The target is a GNAT family N-acetyltransferase from Streptomyces. Its site combines an exposed beta strand, a neighboring glycine-rich loop and a helix bearing charged and aromatic side chains.

Target sequence: MTELPARMAGMGRYHLLLATGVRPVQQGWWGSEAVARDKFRRWIGEYGGMPGARLVLTDEETGEVLADWPDHG

Starting minibinder, 81 residues: LRIILLPDGRLIIILPPRNGPRPYNVIEIILPEKYRPPGEVEVEVEEELEELSDRERLRIADRIEGQYREPVREALREAAA

Modelled complex:
Amino acid sequence: MTELPARMAGMGRYHLLLATGVRPVQQGWWGSEAVARDKFRRWIGEYGGMPGARLVLTDEETGEVLADWPDHG
Amino acid sequence: LRIILLPDGRLIIILPPRNGPRPYNVIEIILPEKYRPPGEVEVEVEEELEELSDRERLRIADRIEGQYREPVREALREAAA
Repeated sequence: MTELPARMAGMGRYHLLLATGVRPVQQGWWGSEAVARDKFRRWIGEYGGMPGARLVLTDEETGEVLADWPDHG
Repeated sequence: LRIILLPDGRLIIILPPRNGPRPYNVIEIILPEKYRPPGEVEVEVEEELEELSDRERLRIADRIEGQYREPVREALREAAA
């Protein structure tokens, strides 16, 4: 059902998760897709050098993954 | 803006969007185990994060117990970015 933290009432729709392996490092919720995509790019630049770093951007209203990094091989 | 530090090591920043009351922007940072407080710590500030100088960010962080000051300061910077 919900592999991600439960969404708080009134929280932004777009969820960004930074994790290393199975361990979450940080995450955020924003109400604007454009803002969330900007955070996605920014976090790659800031945290992408961490060993095993992965980012996943999800639209929590639809359940769809909008972007992920690095691309799945 | 609201800052919440939980005993399980989650540091949560909740802030309204730049031009409206909702939906809230939320950032959660998982702190190392050494930063777990014995109880919940909460700070509420009226100002938007983007209007805060570095000095004001430090002042807000100083309302948090000193060992948590640096993680809070870093989280505020990330929230403003």

All structures and binding effects here are model predictions, and experiments might show something different.

At the start, the binder's third strand pairs with the target's exposed strand: binder V26, E28 and I30 make backbone hydrogen bonds with target W29, Q27 and V25, respectively. Binder Y24 extends the pairing to target G10 and G12, while binder E78 and A81 meet the target helix. Each mutant is made from the best binder so far, called the baseline, and compared with it.

With P23H installed, the design is predicted to be an inferior binder. Binder P23 sits in the loop before the third strand and rests against target G12, as does the histidine. The contacts therefore do not explain the loss, though proline's rigid ring may help shape the loop.

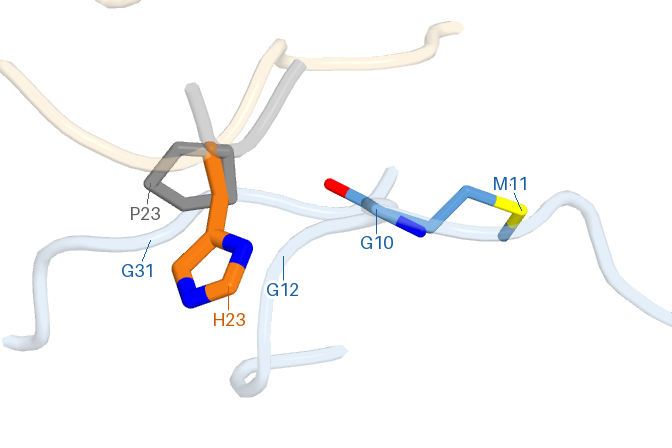
P23H beside target G10, M11, G12 and G31, with the old side chain gray, the new one orange and target residues blue. In every panel, a dashed line is a polar contact in that particular model; the text counts only contacts that most of the models share.

For D54E, predicted binding to the target is steady. This position in the binder's second helix makes no lasting target contact with either acid, so adding a methylene while keeping the charge seems to matter little. The baseline keeps D54.

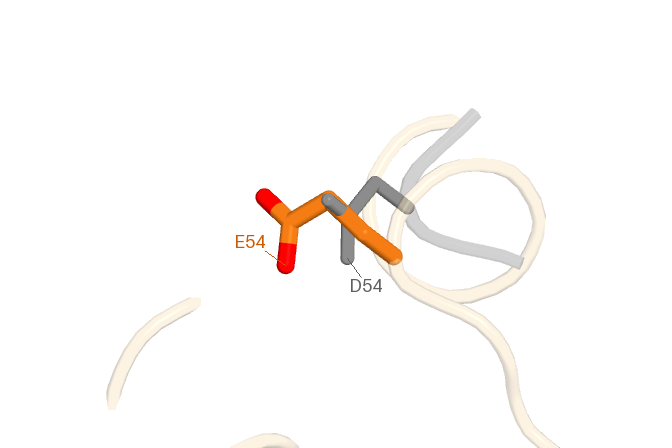
D54E, with no target residue near enough to draw.

Computed binding strength for the I29Y and A81Y mutant is lower than for the baseline. Binder I29, in the third strand, originally lies against target Q26, and the terminal A81 against target R42. The mutant cannot be placed reliably on the target. Either bulky ring might be responsible, and neither is kept.

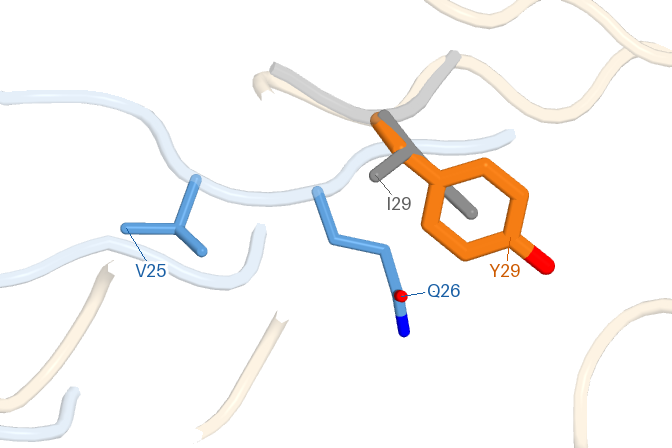
I29Y with target V25 and Q26.

Applied to the baseline, I30F is predicted to be binding-neutral. The phenylalanine preserves the strand's backbone bond and packing with target V25 and also reaches target P24, but binder E28 stops packing against target Q27. Gain and loss may cancel, and the baseline stands.

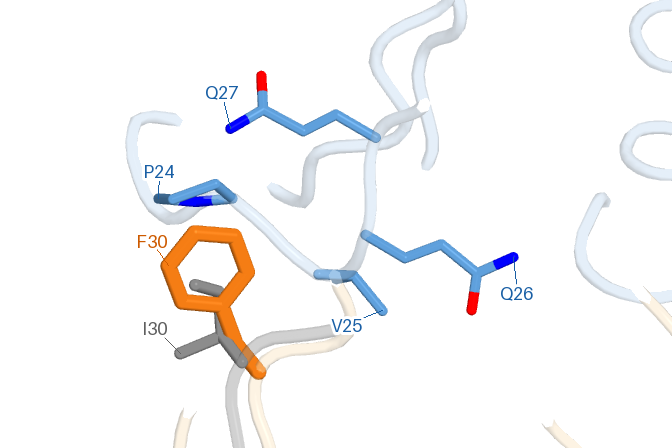
I30F with target P24, V25, Q26 and Q27.

With E28R in place, the binder is expected to prove far inferior. Binder E28 lies in the middle of the paired strand, where it hydrogen bonds to target Q27 through both backbone and side chain. The mutant has no dependable pose. Arginine is longer, positive and a hydrogen bond donor, so it probably cannot stand in for an accepting carboxylate.

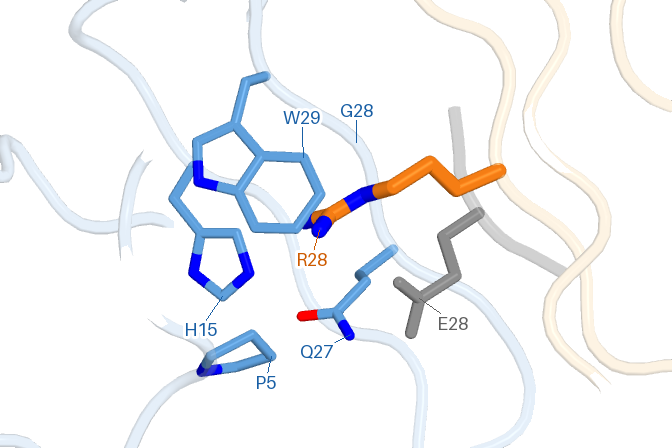
E28R laid onto the earlier design's pose, with target P5, H15, Q27, G28 and W29.

For V26L with E78R, modelled binding is lower. In the baseline, binder V26 nestles against target M11 and W29, while binder E78, in the second helix, hydrogen bonds to target K39 and W43. Arginine could in principle relieve repulsion from nearby target E46, but the mutant's placement is uncertain, and the two effects cannot be separated.

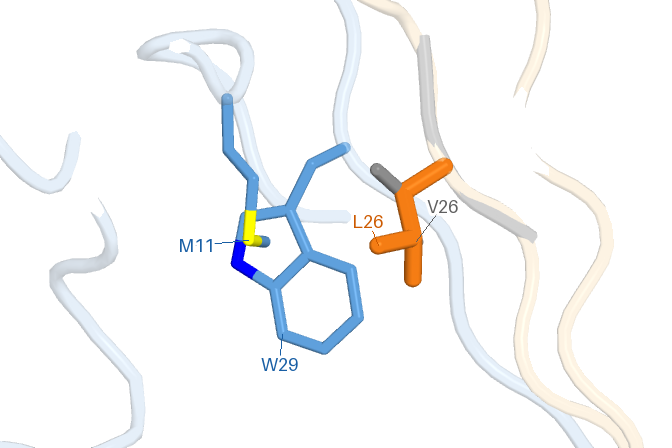
V26L with target M11 and W29.

Predicted binding strength for the A81I mutant is far higher than for the baseline. The alanine touches target R42, yet the isoleucine has no stable target contact. Instead, the whole binder shifts. Binder E78 gives up its bonds to target K39 and W43, binder D62 forms a salt bridge with target K39, and binder L58 meets target V35. Binder P23 also moves from target G12 to G31. The gain plausibly comes from this reseating of the second helix, and A81I is carried forward.

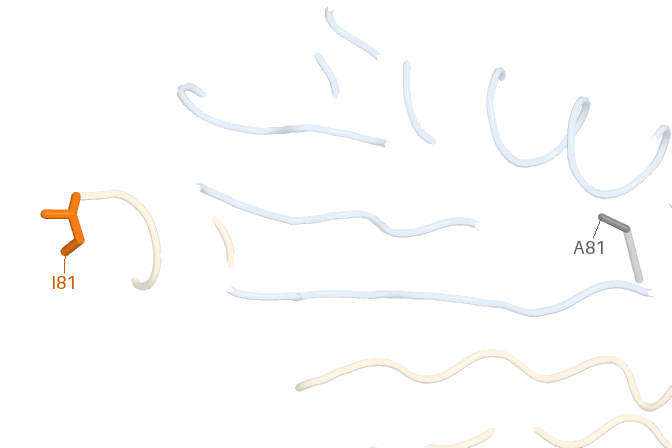
A81I, with the old binder laid onto the new pose and no target residue near enough to draw.

Applied to this new baseline, P23K with R69N strongly disfavors predicted binding. Binder P23 now lies on target G31, while R69, in the binder's second helix, forms a salt bridge with target E46 and leans on target Y47. No convincing pose emerges for the mutant. Asparagine lacks arginine's charge and reach, although losing the proline may also contribute.

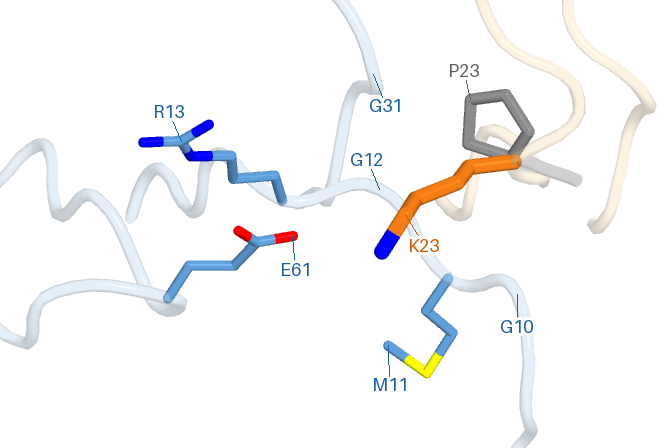
P23K with target G10, M11, G12, R13, G31 and E61.

With A75Y installed, the design is modelled as an equivalent binder. Binder A75, in the second helix, only grazes target V25, whereas tyrosine packs against target R23 and V25. Meanwhile, binder L76 loses contact with target L18, which may offset the added surface. The baseline is unchanged.

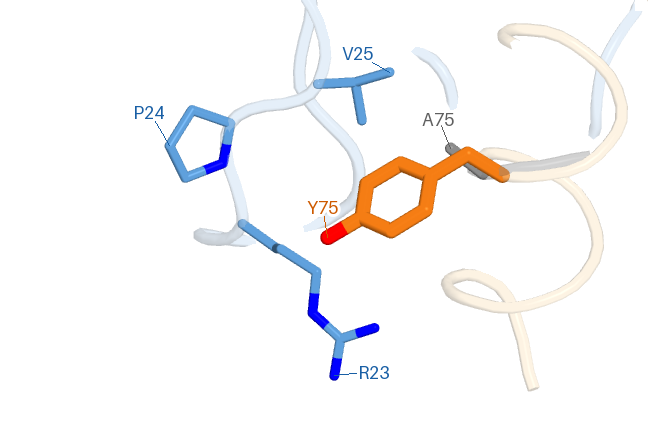
A75Y with target R23, P24 and V25.

For I30F with K34R, computed binding is higher, and both edits enter the baseline. Binder F30 keeps the isoleucine's contacts with target P24 and V25 and extends its broader surface to target Q27. Binder position 34, in a loop, has no persistent target contact as lysine or arginine. The ring offers the more visible explanation, but I30F alone was neutral on the starting design, so neither edit can take sole credit.

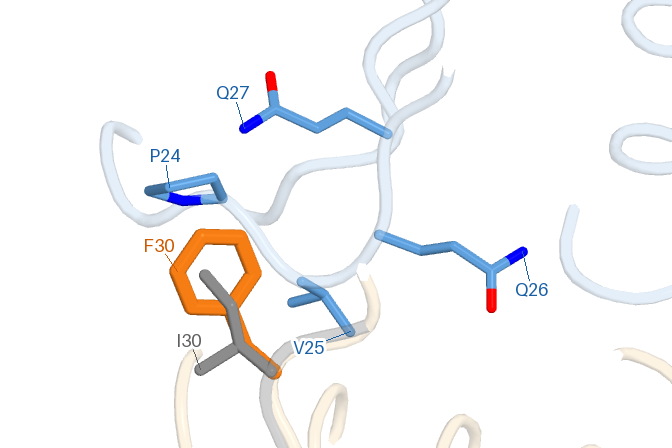
I30F with target P24, V25, Q26 and Q27.

Binding strength for the I27L mutant is predicted to fall below the baseline's. In the paired strand, binder I27 rests on target W30, whereas leucine contacts target Q26 and W43 instead. Binder Y24 also stops packing against target G10. The two side chains are isomers, which suggests that shape matters here, and isoleucine's beta branching generally suits strands.

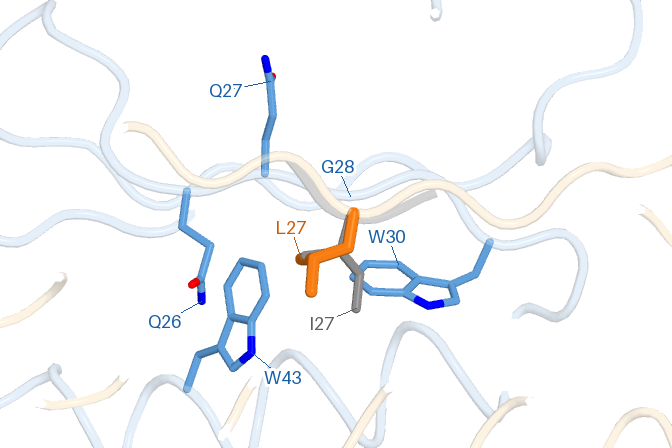
I27L with target Q26, Q27, G28, W30 and W43.

Applied to the baseline, I64F is expected to disfavor binding greatly. Neither side chain holds a target contact from this position in the second helix, but the pose moves. Binder L58 leaves target V35, binder D62 loses its salt bridge to target K39, and binder P23 and E78 return to target G12 and K39, respectively. The larger ring may disturb the binder's own packing, partly undoing the shift seen with A81I.

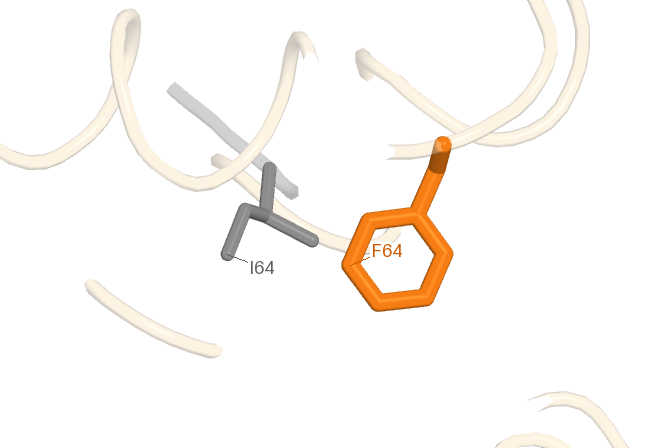
I64F, with the old binder laid onto the new pose and no target residue within drawing range.

With R10L installed, the binder is predicted to prove inferior. Position 10, in the binder's second strand, makes no sustained target contact before or after. Binder E28 gains packing with target W29, but binder R22 and Y24 lose theirs with target G10. The cost may thus be indirect, through a looser fit of the loops.

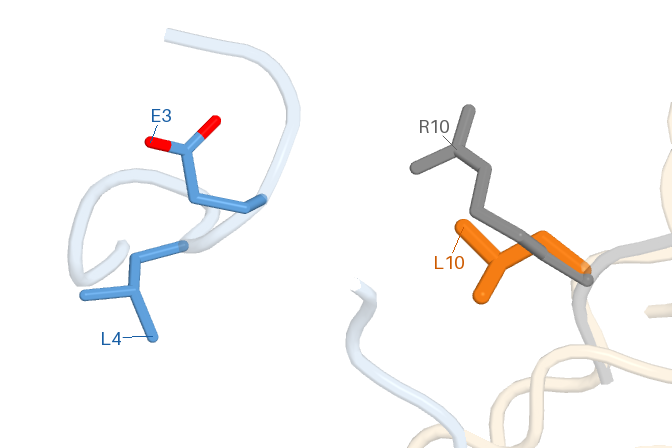
R10L with target E3 and L4.

For N25E, modelled binding to the target is lower. At the start of the third strand, both residues lie against target W30 and hydrogen bond to the backbone of target G31. The difference appears next door: binder P23 slides from target G31 to M11 and G12, and binder R22 and Y24 no longer pack against target G10. The longer, charged side chain perhaps keeps its contacts only by displacing the loop.

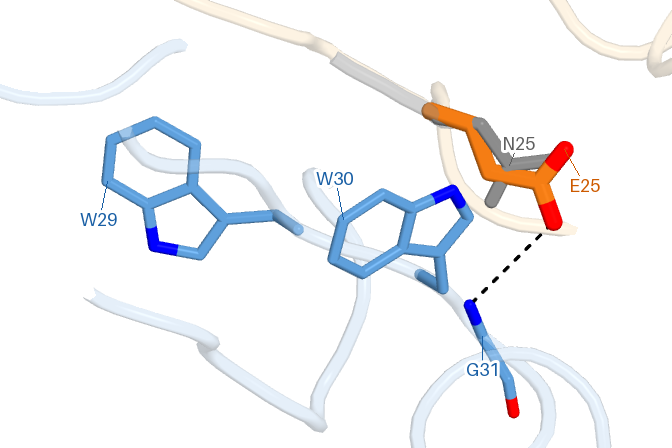
N25E with target W29, W30 and G31.

Computed binding strength for the E65D and L76H mutant is far below the baseline's. Both positions lie in the second helix. Binder E65 forms a salt bridge with target K39 and a hydrogen bond with target W43, and the shorter aspartate holds neither. Binder L76 sits among target L18, V25, Y47 and M50, whereas the more polar histidine retains only Y47 and hydrogen bonds to target Q26. Binder D62, R69 and R73 lose contacts too. Lost reach, lost hydrophobic packing or both could be to blame.

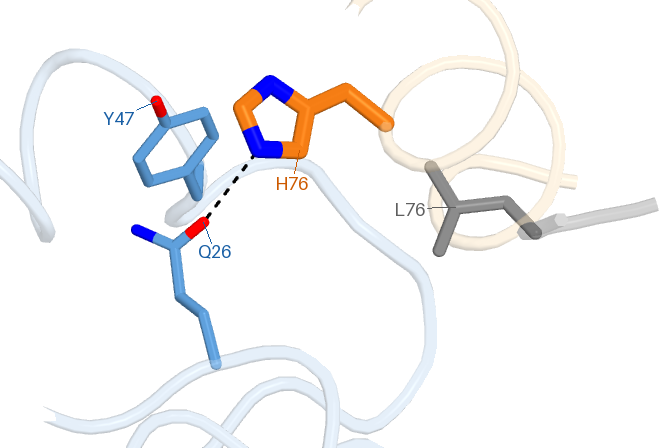
L76H with target Q26 and Y47, the old binder laid onto the new pose.

Applied to the baseline, Y24F is neutral for predicted binding. Either loop residue packs against target G10 and makes backbone bonds with target G10 and G12, so the hydroxyl appears dispensable. The baseline retains Y24.

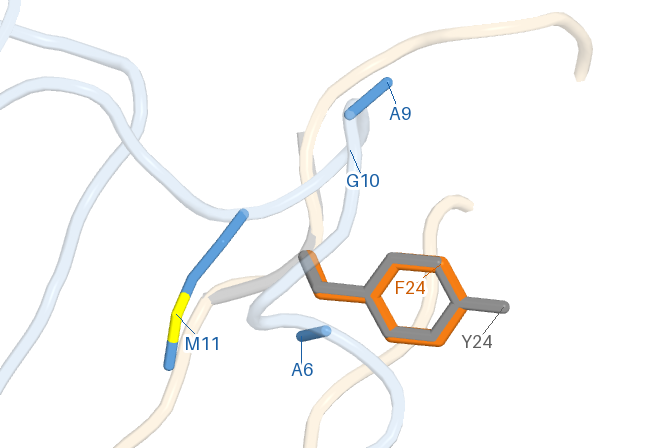
Y24F with target A6, A9, G10 and M11.

With P23W and A80W installed, the design is modelled as a far inferior binder. Binder W23 loses the proline's contact with target G31 and merely brushes target G10. Binder A80, at the end of the second helix, skims target T20, whereas W80 makes a backbone hydrogen bond to target K39. The pose shifts, returning binder E78 to target K39 and W43, parting binder L58 from target V35 and breaking the bond from binder N25 to target G31. Either large indole could drive the move.

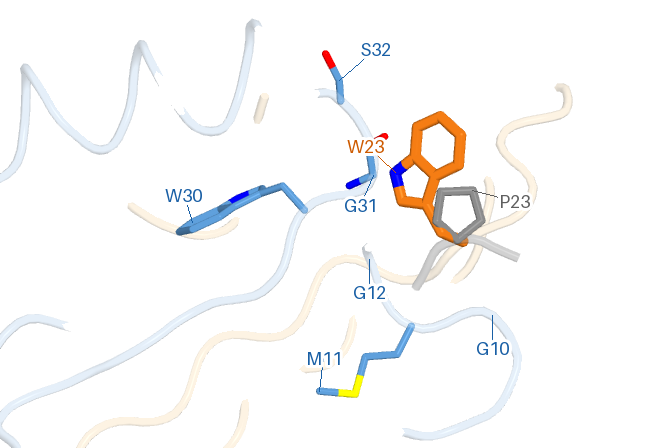
P23W with target G10, M11, G12, W30, G31 and S32.

For I29W, predicted binding is much lower. The tryptophan keeps the isoleucine's packing against target Q26 and even adds a hydrogen bond to it, while binder Y24 loses packing with target G10. These contacts hardly explain so large a drop. Together with the mutant containing I29Y, the result suggests that this strand position tolerates large aromatics poorly.

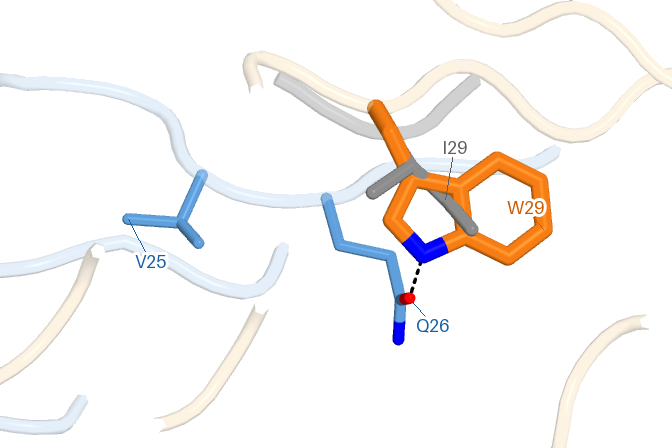
I29W with target V25 and Q26.

Binding strength for the A75Y mutant, now made alongside F30 and R34, is predicted to be higher than for the baseline, and the edit is kept. The tyrosine settles against target V25, which alanine scarcely reaches. Elsewhere, binder F30, L76 and A79 lose packing with target Q27, Y47 and T20, respectively. This time, however, binder L76 stays on target L18, which may be why a previously neutral edit helps.

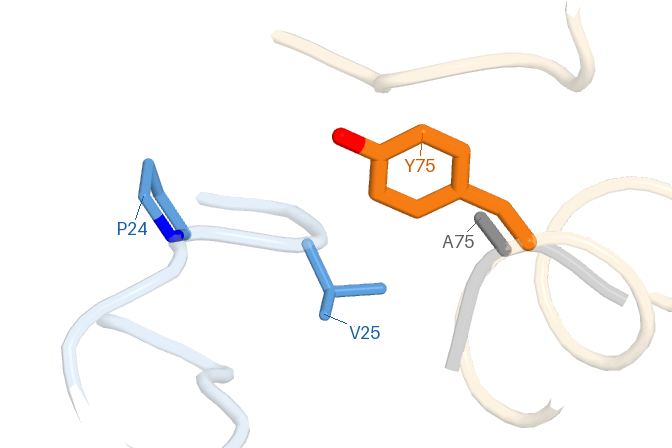
A75Y with target P24 and V25.

This mutant is the best design overall. It carries I30F, K34R, A75Y and A81I, has a confidently modelled interface and is predicted to bind far better than the start.

Final sequence: LRIILLPDGRLIIILPPRNGPRPYNVIEIFLPERYRPPGEVEVEVEEELEELSDRERLRIADRIEGQYREPVREYLREAAI

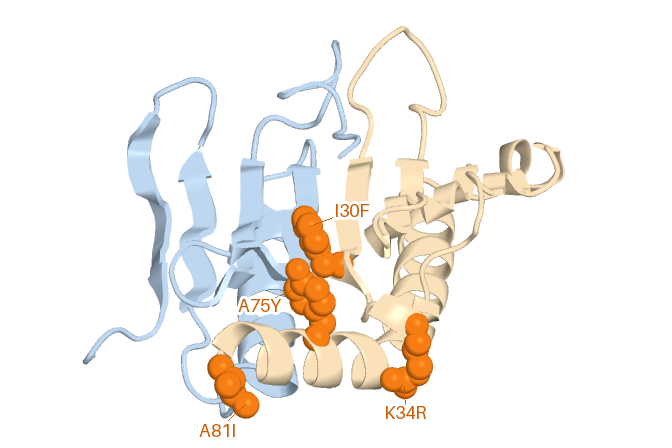
The whole final complex, with the target pale blue, the binder pale orange and side chains that differ from the start as orange spheres.

For this target, the predictions favor a binder that pairs a strand with target V25 through W29 and lays a helix beside it. Along the binder's strand, they favor beta-branched hydrophobic residues at 26, 27 and 29, asparagine at 25 and glutamate at 28, with room for phenylalanine at 30. The preceding loop does best with proline at 23 and accepts tyrosine or phenylalanine at 24.

On the binder's helix, the favored arrangement sets acidic D62 and E65 against target K39, and basic R69 against target E46. Binder L58 covers target V35, binder Y75 covers target V25, and binder L76 fills the hydrophobic patch of target L18, V25 and M50. Apart from Y75, these helix preferences rest on contacts and paired edits. Isoleucine at binder positions 64 and 81 seems to support this pose without holding the target directly.

The predictions argue against reversing the charge at binder position 28, placing large aromatics at 29 or 64, and replacing R10 with leucine. They also caution against shortening the helix's charged side chains or making position 76 polar. Added bulk appears to pay only when the strand, loop and helix all stay seated on the target.